# Shaping a minibinder against a Sphingomonas repeat protein

A lone tryptophan offers its broad ring at one edge of this binding site. From there, a strip of largely hydrophobic helical surface, bordered by arginines, runs to a loop carrying a phenylalanine. The target is a tetratricopeptide repeat protein from an unclassified Sphingomonas, and its partner is a helical minibinder of 72 residues.

Target sequence: MDVAQTYNNLATNLQSQGRLAEAIDAARSAARMTAAVAGPAHPRRILYELNLGAMLTYQGRDLVRARAYLRSAQLGIGQRIALTREFDETARRDLAYYRPAYTNEVRAAWYLTEVVQENSTGR

Starting binder: MDLEYKLEILMKAIKNSNDSRVVFILLEKFIEAFYDFIETSDSEEGLKILKTFQKFIQEILKRTDKIEEKIE

Here is the predicted structure of the unmutated complex.
Amino acid sequence: MDVAQTYNNLATNLQSQGRLAEAIDAARSAARMTAAVAGPAHPRRILYELNLGAMLTYQGRDLVRARAYLRSAQLGIGQRIALTREFDETARRDLAYYRPAYTNEVRAAWYLTEVVQENSTGR
Amino acid sequence: MDLEYKLEILMKAIKNSNDSRVVFILLEKFIEAFYDFIETSDSEEGLKILKTFQKFIQEILKRTDKIEEKIE
């Protein structure tokens, strides 16, 4: 888990430098390591998968995979929300971290609509 | 403006729309309105609307899976 966190921190740093392809590679390592040992509702797995999905959405080249990671994070988010008994400050903070999962899944779906429409217009 | 009422209007509009691009635009507005509403809710109200929000979002986004099938 500590190595996965290091990769995720590296991914964020690389993204801030505009080094998106390297950032995605680091984010993929963090997500892969975490998924090998943690269930879908584990807080770190959720965050690493949504981060990777968000980066892939921004890149725009692998939107199907972007949505797959974002959907996996959404599954974990949904499981945690279902178990939430109080909407306290911890839950509010977690919800703020989840916002990119919602917005990027919509954005990725929008971009996929453009791809499908382009493939269909040749007819 | 009553943010709860805004959320209800957006949910109805999203469910009644047959246009995927309109649905995605409305979903972005819905997410924004939800986050505005939840910021000032109390714990009991916030918990209820959070669970409603998650179920609704998952339902609507799942409908977009057909887009991916056309590419593959």

Every structure here is a computed model, and every outcome is predicted from such models rather than measured.

The binder's helix 2 runs from target W110 past V106 and Y102 to L95. Helix 3 returns from the target's F87 loop, passing I81 and Q74 on its way to R67 and L112. Each trial changes binder residues in the baseline, meaning the best design so far, and the changes carry forward only if they outperform it.

## The target's loop and central helices

Trial 1. What does L47H+K51V do to the starting design?

Prediction: computed binding goes down. Histidine trades the leucine's packing on target T84 and R85 for contact with I81 and a hydrogen bond to the T84 backbone. Valine keeps neither the lysine's contact with target I81 nor its bonds to the A82 and T84 backbone, probably because it is short and has no polar tip.

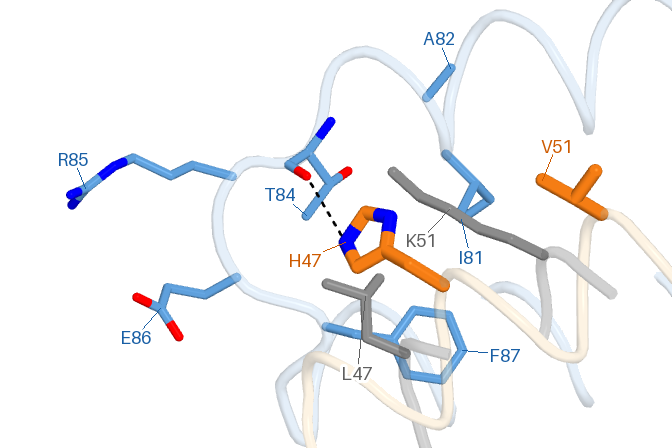
L47H+K51V beside target I81, A82, T84 and R85, with old side chains in gray, new ones in orange and target residues in blue. Throughout, dashed lines are the polar contacts of just the one model drawn; the text goes by what most predictions agree on, which may be fewer bonds.

Trial 2. How does Y35L+Q54S fare?

Prediction: the modelled interface deteriorates sharply. Leucine still rests against target L95 and R99, but loses Y102 and the tyrosine's hydrogen bonds to the target backbone. Serine reaches only target I81, giving up the glutamine's bonds to Q74 and Y102. Either loss could be responsible.

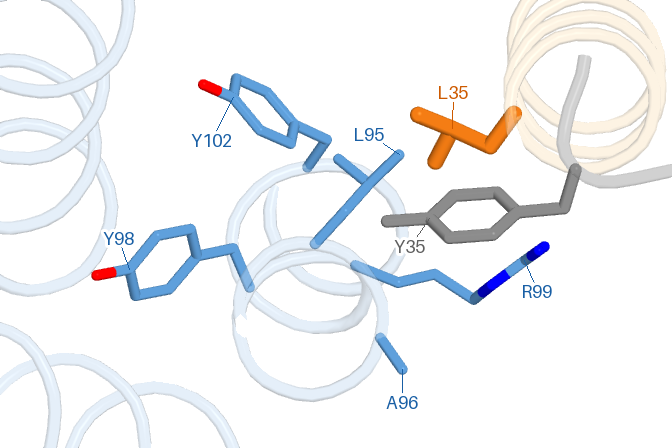
Y35L among target L95, R99 and Y102.

Trial 3. What about Y35F+I38L?

Prediction: the pair underperforms badly in silico. Phenylalanine keeps a ring against target R99 and Y102, but lacks the hydroxyl that bonded to the backbone of L95 and R99. Both changed residues also lose their packing on target L95, so the missing hydroxyl may be only part of the cost.

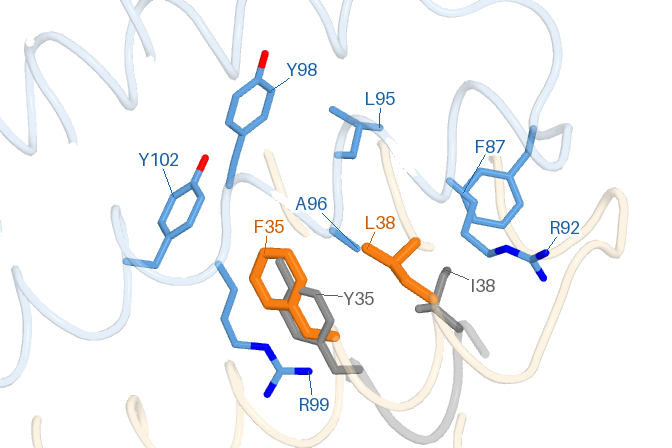
Y35F+I38L with target F87, R92, L95 and R99.

Trial 4. Where does S43F+F53Y lead?

Prediction: affinity is expected to fall steeply. The new phenylalanine lies against target F87, D88 and R92, at the expense of the serine's hydrogen bond to the F87 backbone. At binder position 53, tyrosine loses the contact with target Y102. Extra surface on the loop apparently cannot make up for these losses.

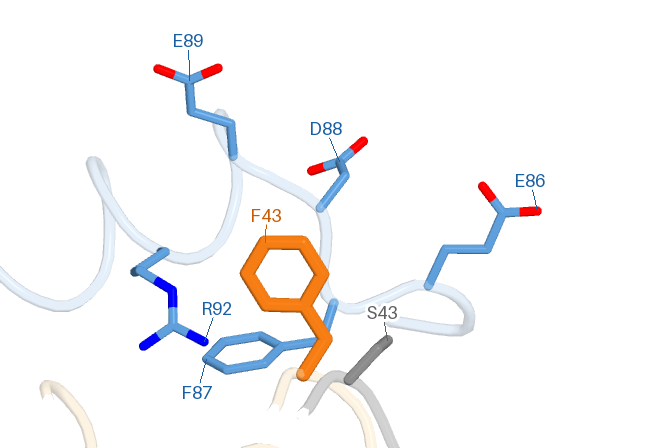
S43F next to target F87, D88 and R92.

Trial 5. What happens with F24Y+L47N?

Prediction: this combination is computed to be unfavorable. The ring at binder position 24 stays on target A109 and W110 while exchanging V106 for T113. Asparagine merely grazes the target loop, where leucine sat against T84 and R85, suggesting that a small polar group fills this space poorly.

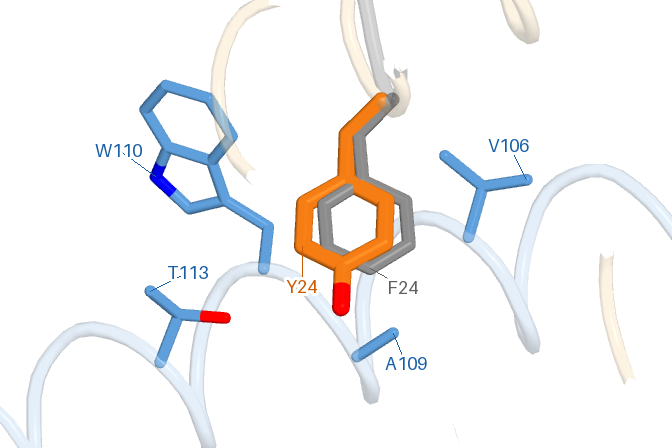
F24Y alongside target V106, A109, W110 and T113.

Trial 6. How does K51E+F53W compare with the baseline?

Prediction: computed binding goes down a long way. Unlike lysine, glutamate cannot donate hydrogen bonds to backbone carbonyls, and those to target A82 and T84 disappear. Tryptophan finds no stable partner where phenylalanine met target Y102, perhaps because the larger ring fits awkwardly.

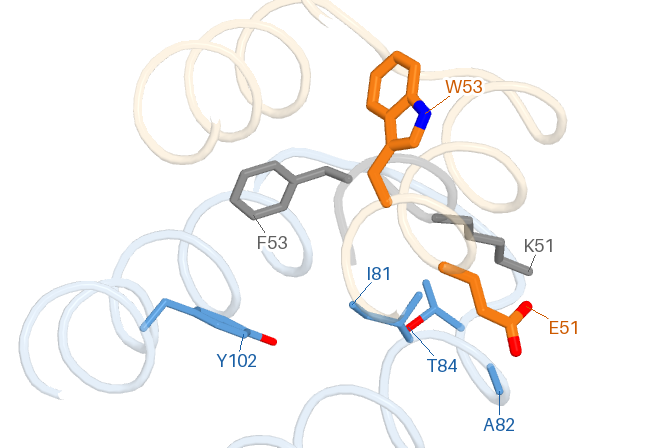
K51E+F53W with target I81, A82, T84 and Y102.

## The binder's tail and the middle of the interface

Trial 7. What is the effect of E68Q+E72Q?

Prediction: the modelled interface improves, and both changes enter the baseline. Binder Q68 still leans on target R67, though without the glutamate's salt bridge, and binder Q72 brushes target V64 from a previously unengaged position. These contacts do not explain the gain. One possibility is that the acidic tail benefits from carrying less negative charge.

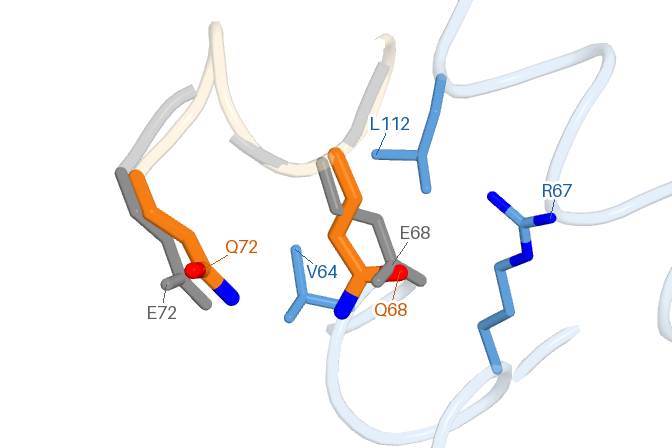
E68Q+E72Q near target V64, R67 and L112.

Trial 8. What does L27V+F53I do to this baseline?

Prediction: computed affinity falls markedly. Valine still meets target V106 and isoleucine still meets Y102, while elsewhere binder L61 loses its backbone hydrogen bonds to target R67 and R71. Both replacements are smaller and branch close to the backbone, which may alter how the binder's helices sit.

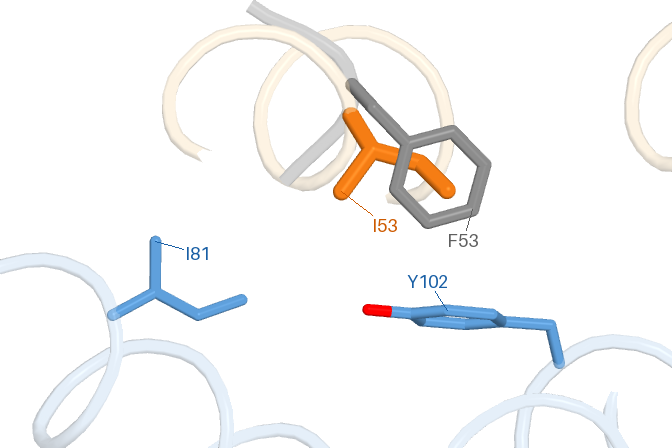
F53I beside target I81 and Y102.

Trial 9. How does the design respond to Y35L+S43E?

Prediction: it underperforms in silico. Leucine again forfeits the hydrogen bonds to the backbone of target L95 and R99. Glutamate touches target F87 without the serine's bond, and brings a negative charge close to target E86, where repulsion is plausible.

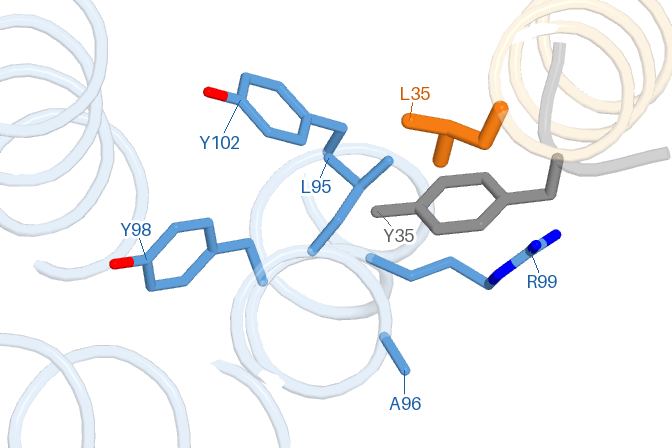
Y35L shown with target L95, Y98, R99 and Y102.

Trial 10. What comes of Q58R+Q72A?

Prediction: computed binding goes down. Binder Q58 had a hydrogen bond to the backbone of target Q74, whereas arginine only skims L75. At binder position 72, a faint contact with target V64 gives way to an equally faint one with V116. The lost bond seems the likelier cause, although the changes are not separated.

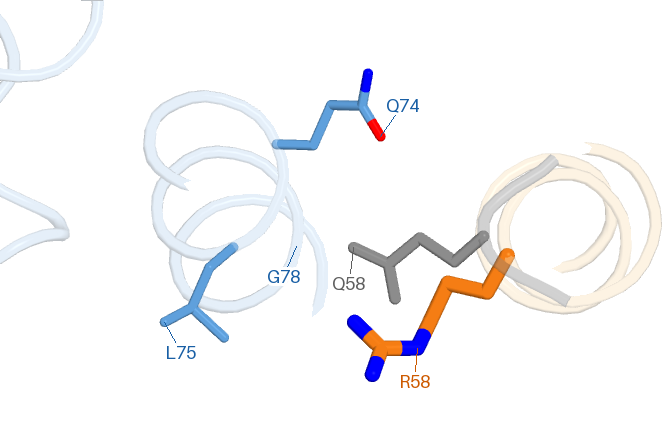
Q58R next to target Q74, L75 and G78.

Trial 11. And F34I+I71Y?

Prediction: the pair is computed to be strongly unfavorable. Isoleucine no longer reaches target L95 as phenylalanine did, which may leave a gap in the hydrophobic center. In the binder's tail, tyrosine sits on target T113 and Q117, a more polar surface than the L112 and V116 that isoleucine covered.

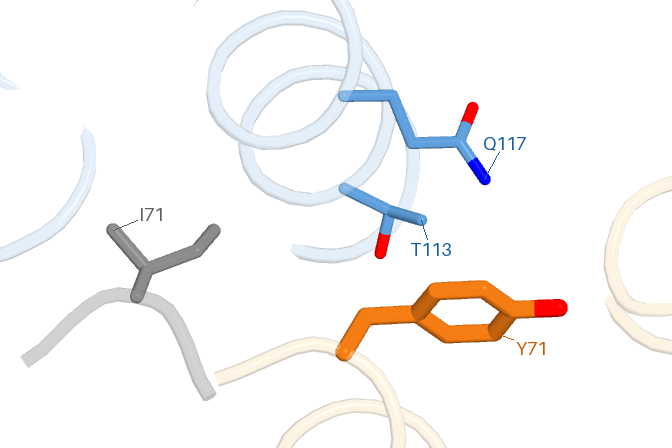
I71Y with target T113 and Q117, the old binder laid onto the new pose.

Trial 12. How does L27V+L61I turn out?

Prediction: the modelled interface deteriorates. Valine preserves the contact with target V106. Binder I61 lies against target R71, but the leucine's packing on E105 is gone, as are the bonds from its backbone to target R67 and R71. Valine and isoleucine both suit helices less well than leucine, which could contribute.

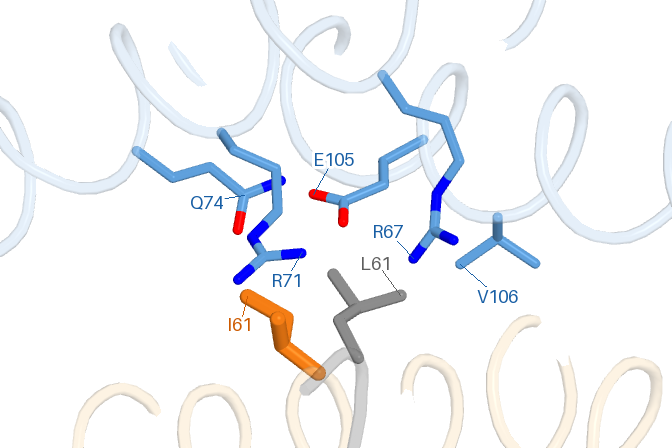
L61I among target R67, R71 and E105.

Trial 13. What follows from E28D+I38L?

Prediction: modelled affinity falls sharply. Aspartate, a carbon shorter than glutamate, scarcely reaches target V106, and binder F24 loses that partner too. Leucine retains the isoleucine's contacts with target F87, L95 and R92. Looser packing around V106 may matter, but the contacts do not clearly account for so large a drop.

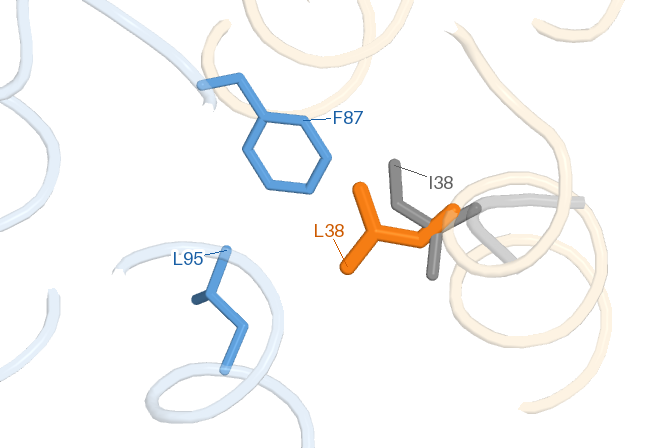
I38L beside target F87 and L95.

Trial 14. What does L61M+I71P bring?

Prediction: computed binding stays about level, and the baseline is kept. Methionine reproduces the leucine's contacts with target R67, R71 and E105. Proline lets go of target L112 and V116, so that packing may be dispensable, unless the two changes offset each other.

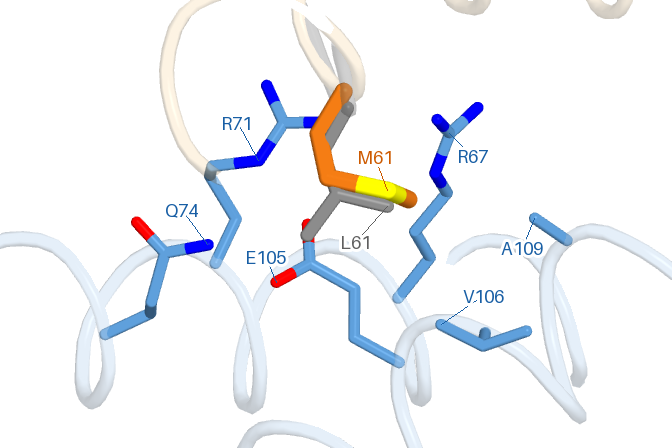
L61M with target R67, R71 and E105.

Trial 15. How does Q68I+I71L perform?

Prediction: it outperforms the baseline in silico, and both changes carry forward. Binder position 68 leaves target R67 for A109 and L112, natural partners for isoleucine. Binder L71 keeps target V116 and exchanges L112 for T113 and Q117. Hydrogen bonds to target R67 and R71 are lost, while binder E28 gains a salt bridge to target R107. The tail may benefit from settling on a more hydrophobic surface, though neither change can take the credit alone.

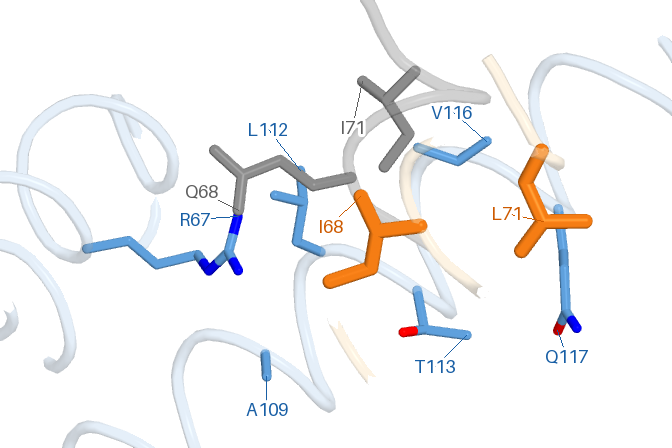
Q68I+I71L with target R67, A109, L112, T113, V116 and Q117, the old binder superimposed on the new pose.

## Helix 2 and the start of helix 3

Trial 16. What happens with I31E+G46A?

Prediction: the modelled interface deteriorates severely. Isoleucine rested on target Y102 and T103, while glutamate leaves Y102, hydrogen-bonds to T103 and pairs with R107. Alanine presses on target F87, which glycine hardly reached. The whole binder shifts, and its F24 and I25 lose hydrophobic contacts, so the new interactions may come at the expense of overall fit.

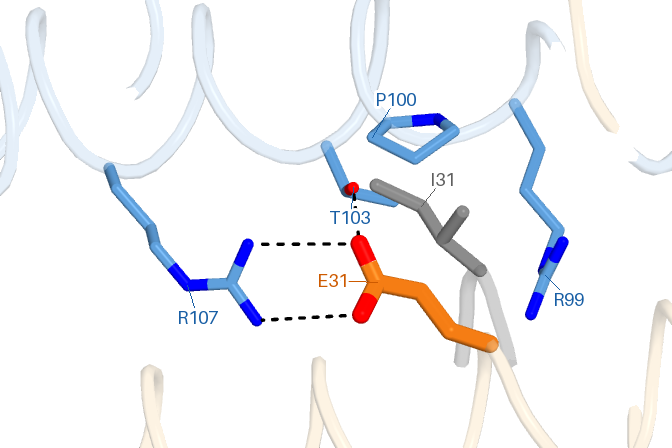
I31E near target R99, T103 and R107, with the old binder overlaid on the new pose.

Trial 17. Where does Y35F+S43N leave the design?

Prediction: computed binding goes down steeply. Phenylalanine nestles against target L95, Y98, R99 and Y102, and asparagine against F87. Neither retains its predecessor's hydrogen bonding to the target backbone, which suggests that packing is a poor substitute for these hydroxyls.

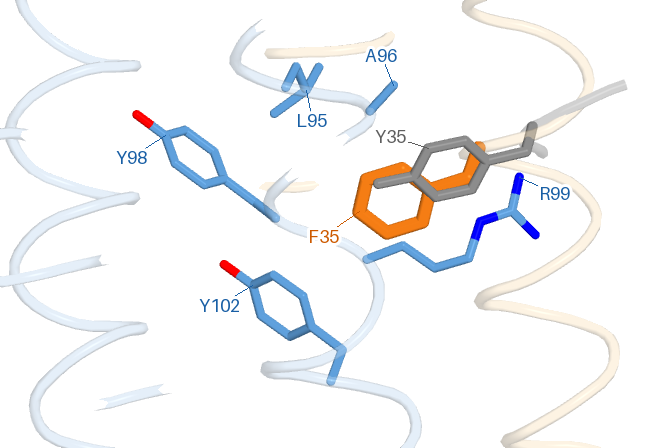
Y35F among target L95, Y98, R99 and Y102.

Trial 18. What about R21K+I38L?

Prediction: expected affinity falls. Lysine makes fuller contact with target W110 than arginine did, and leucine keeps target F87, L95 and R92 as partners. The cost may lie elsewhere, since binder F24 loses target V106, binder E28 loses R107 and binder F34 loses L95.

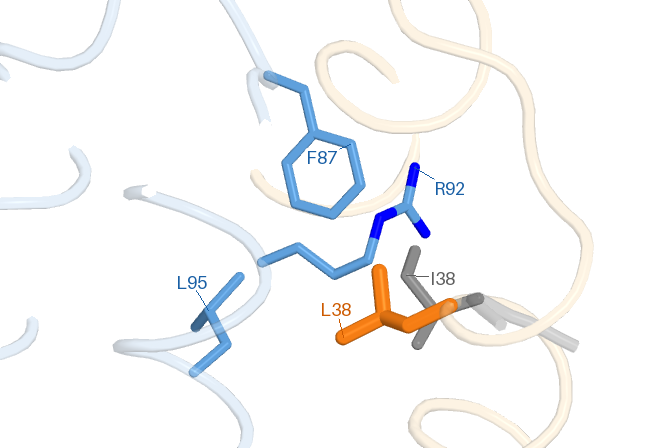
I38L alongside target F87, R92 and L95.

Trial 19. How does F24R+S43F fare?

Prediction: it underperforms by a wide margin in silico. Arginine stays on target W110 but gives up V106 and A109, nonpolar residues that probably suit a charged side chain poorly. At binder position 43, phenylalanine again replaces the bond to the backbone of target F87 with simple packing.

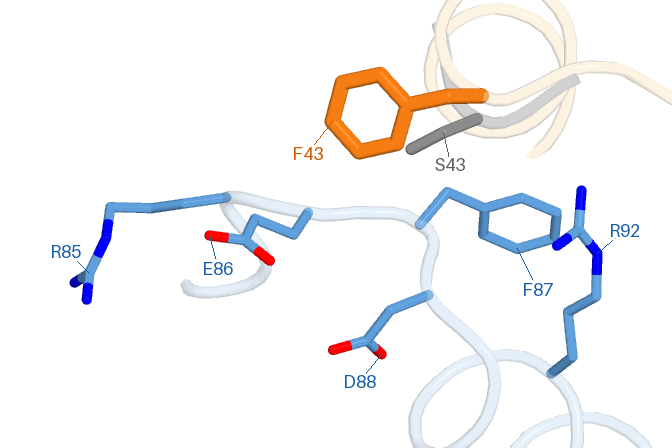
S43F beside target E86, F87, D88 and R92.

## What this target wants from a binder

The best design overall comes from trial 15. It differs from the start by E68I+I71L+E72Q and outperforms it in silico, with a confidently modelled interface.

Final binder: MDLEYKLEILMKAIKNSNDSRVVFILLEKFIEAFYDFIETSDSEEGLKILKTFQKFIQEILKRTDKIIEKLQ

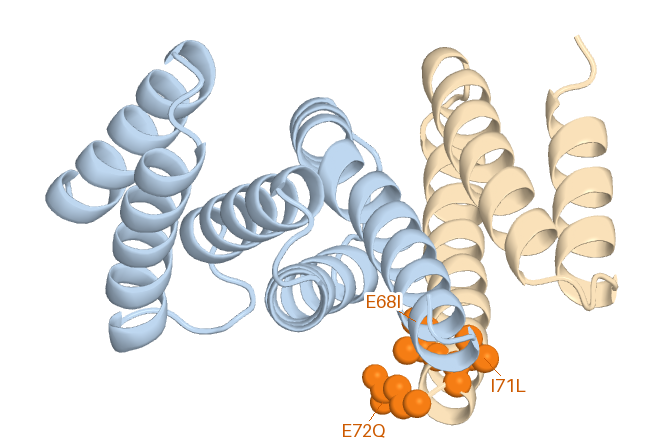
The final complex, with the target in pale blue, the binder in pale orange and the side chains of E68I+I71L+E72Q as orange spheres.

Because the changes come in pairs, preferences at single positions are inferences. The predictions favor a continuous hydrophobic face: binder F24, I25 and L27 over the target's V106 and W110 patch, binder I31, F53 and I57 around target Y102, and binder F34, I38 and L50 around target L95. In the tail, they favor aliphatic side chains at binder positions 68 and 71, facing the target helix from A109 to Q117, over the original salt bridge from position 68 to target R67.

They also favor well-placed hydrogen bond donors. The hydroxyls of binder Y35 and S43 and the amine of K51 reach the target backbone, with binder L47 covering the loop nearby. The amides of binder Q54 and Q58 meet target Q74. At the rim, binder E28 pairs with target R107, and binder D65 with target R67 and R71.

The models argue against removing those donors, putting charges at binder positions 24 or 31, or placing an acid beside target E86. Even mild substitutions deserve caution, since every design carrying L27V, Y35F, I38L or a replacement for F53 underperforms in silico. The predicted gains come from keeping the central face intact and adjusting the tail.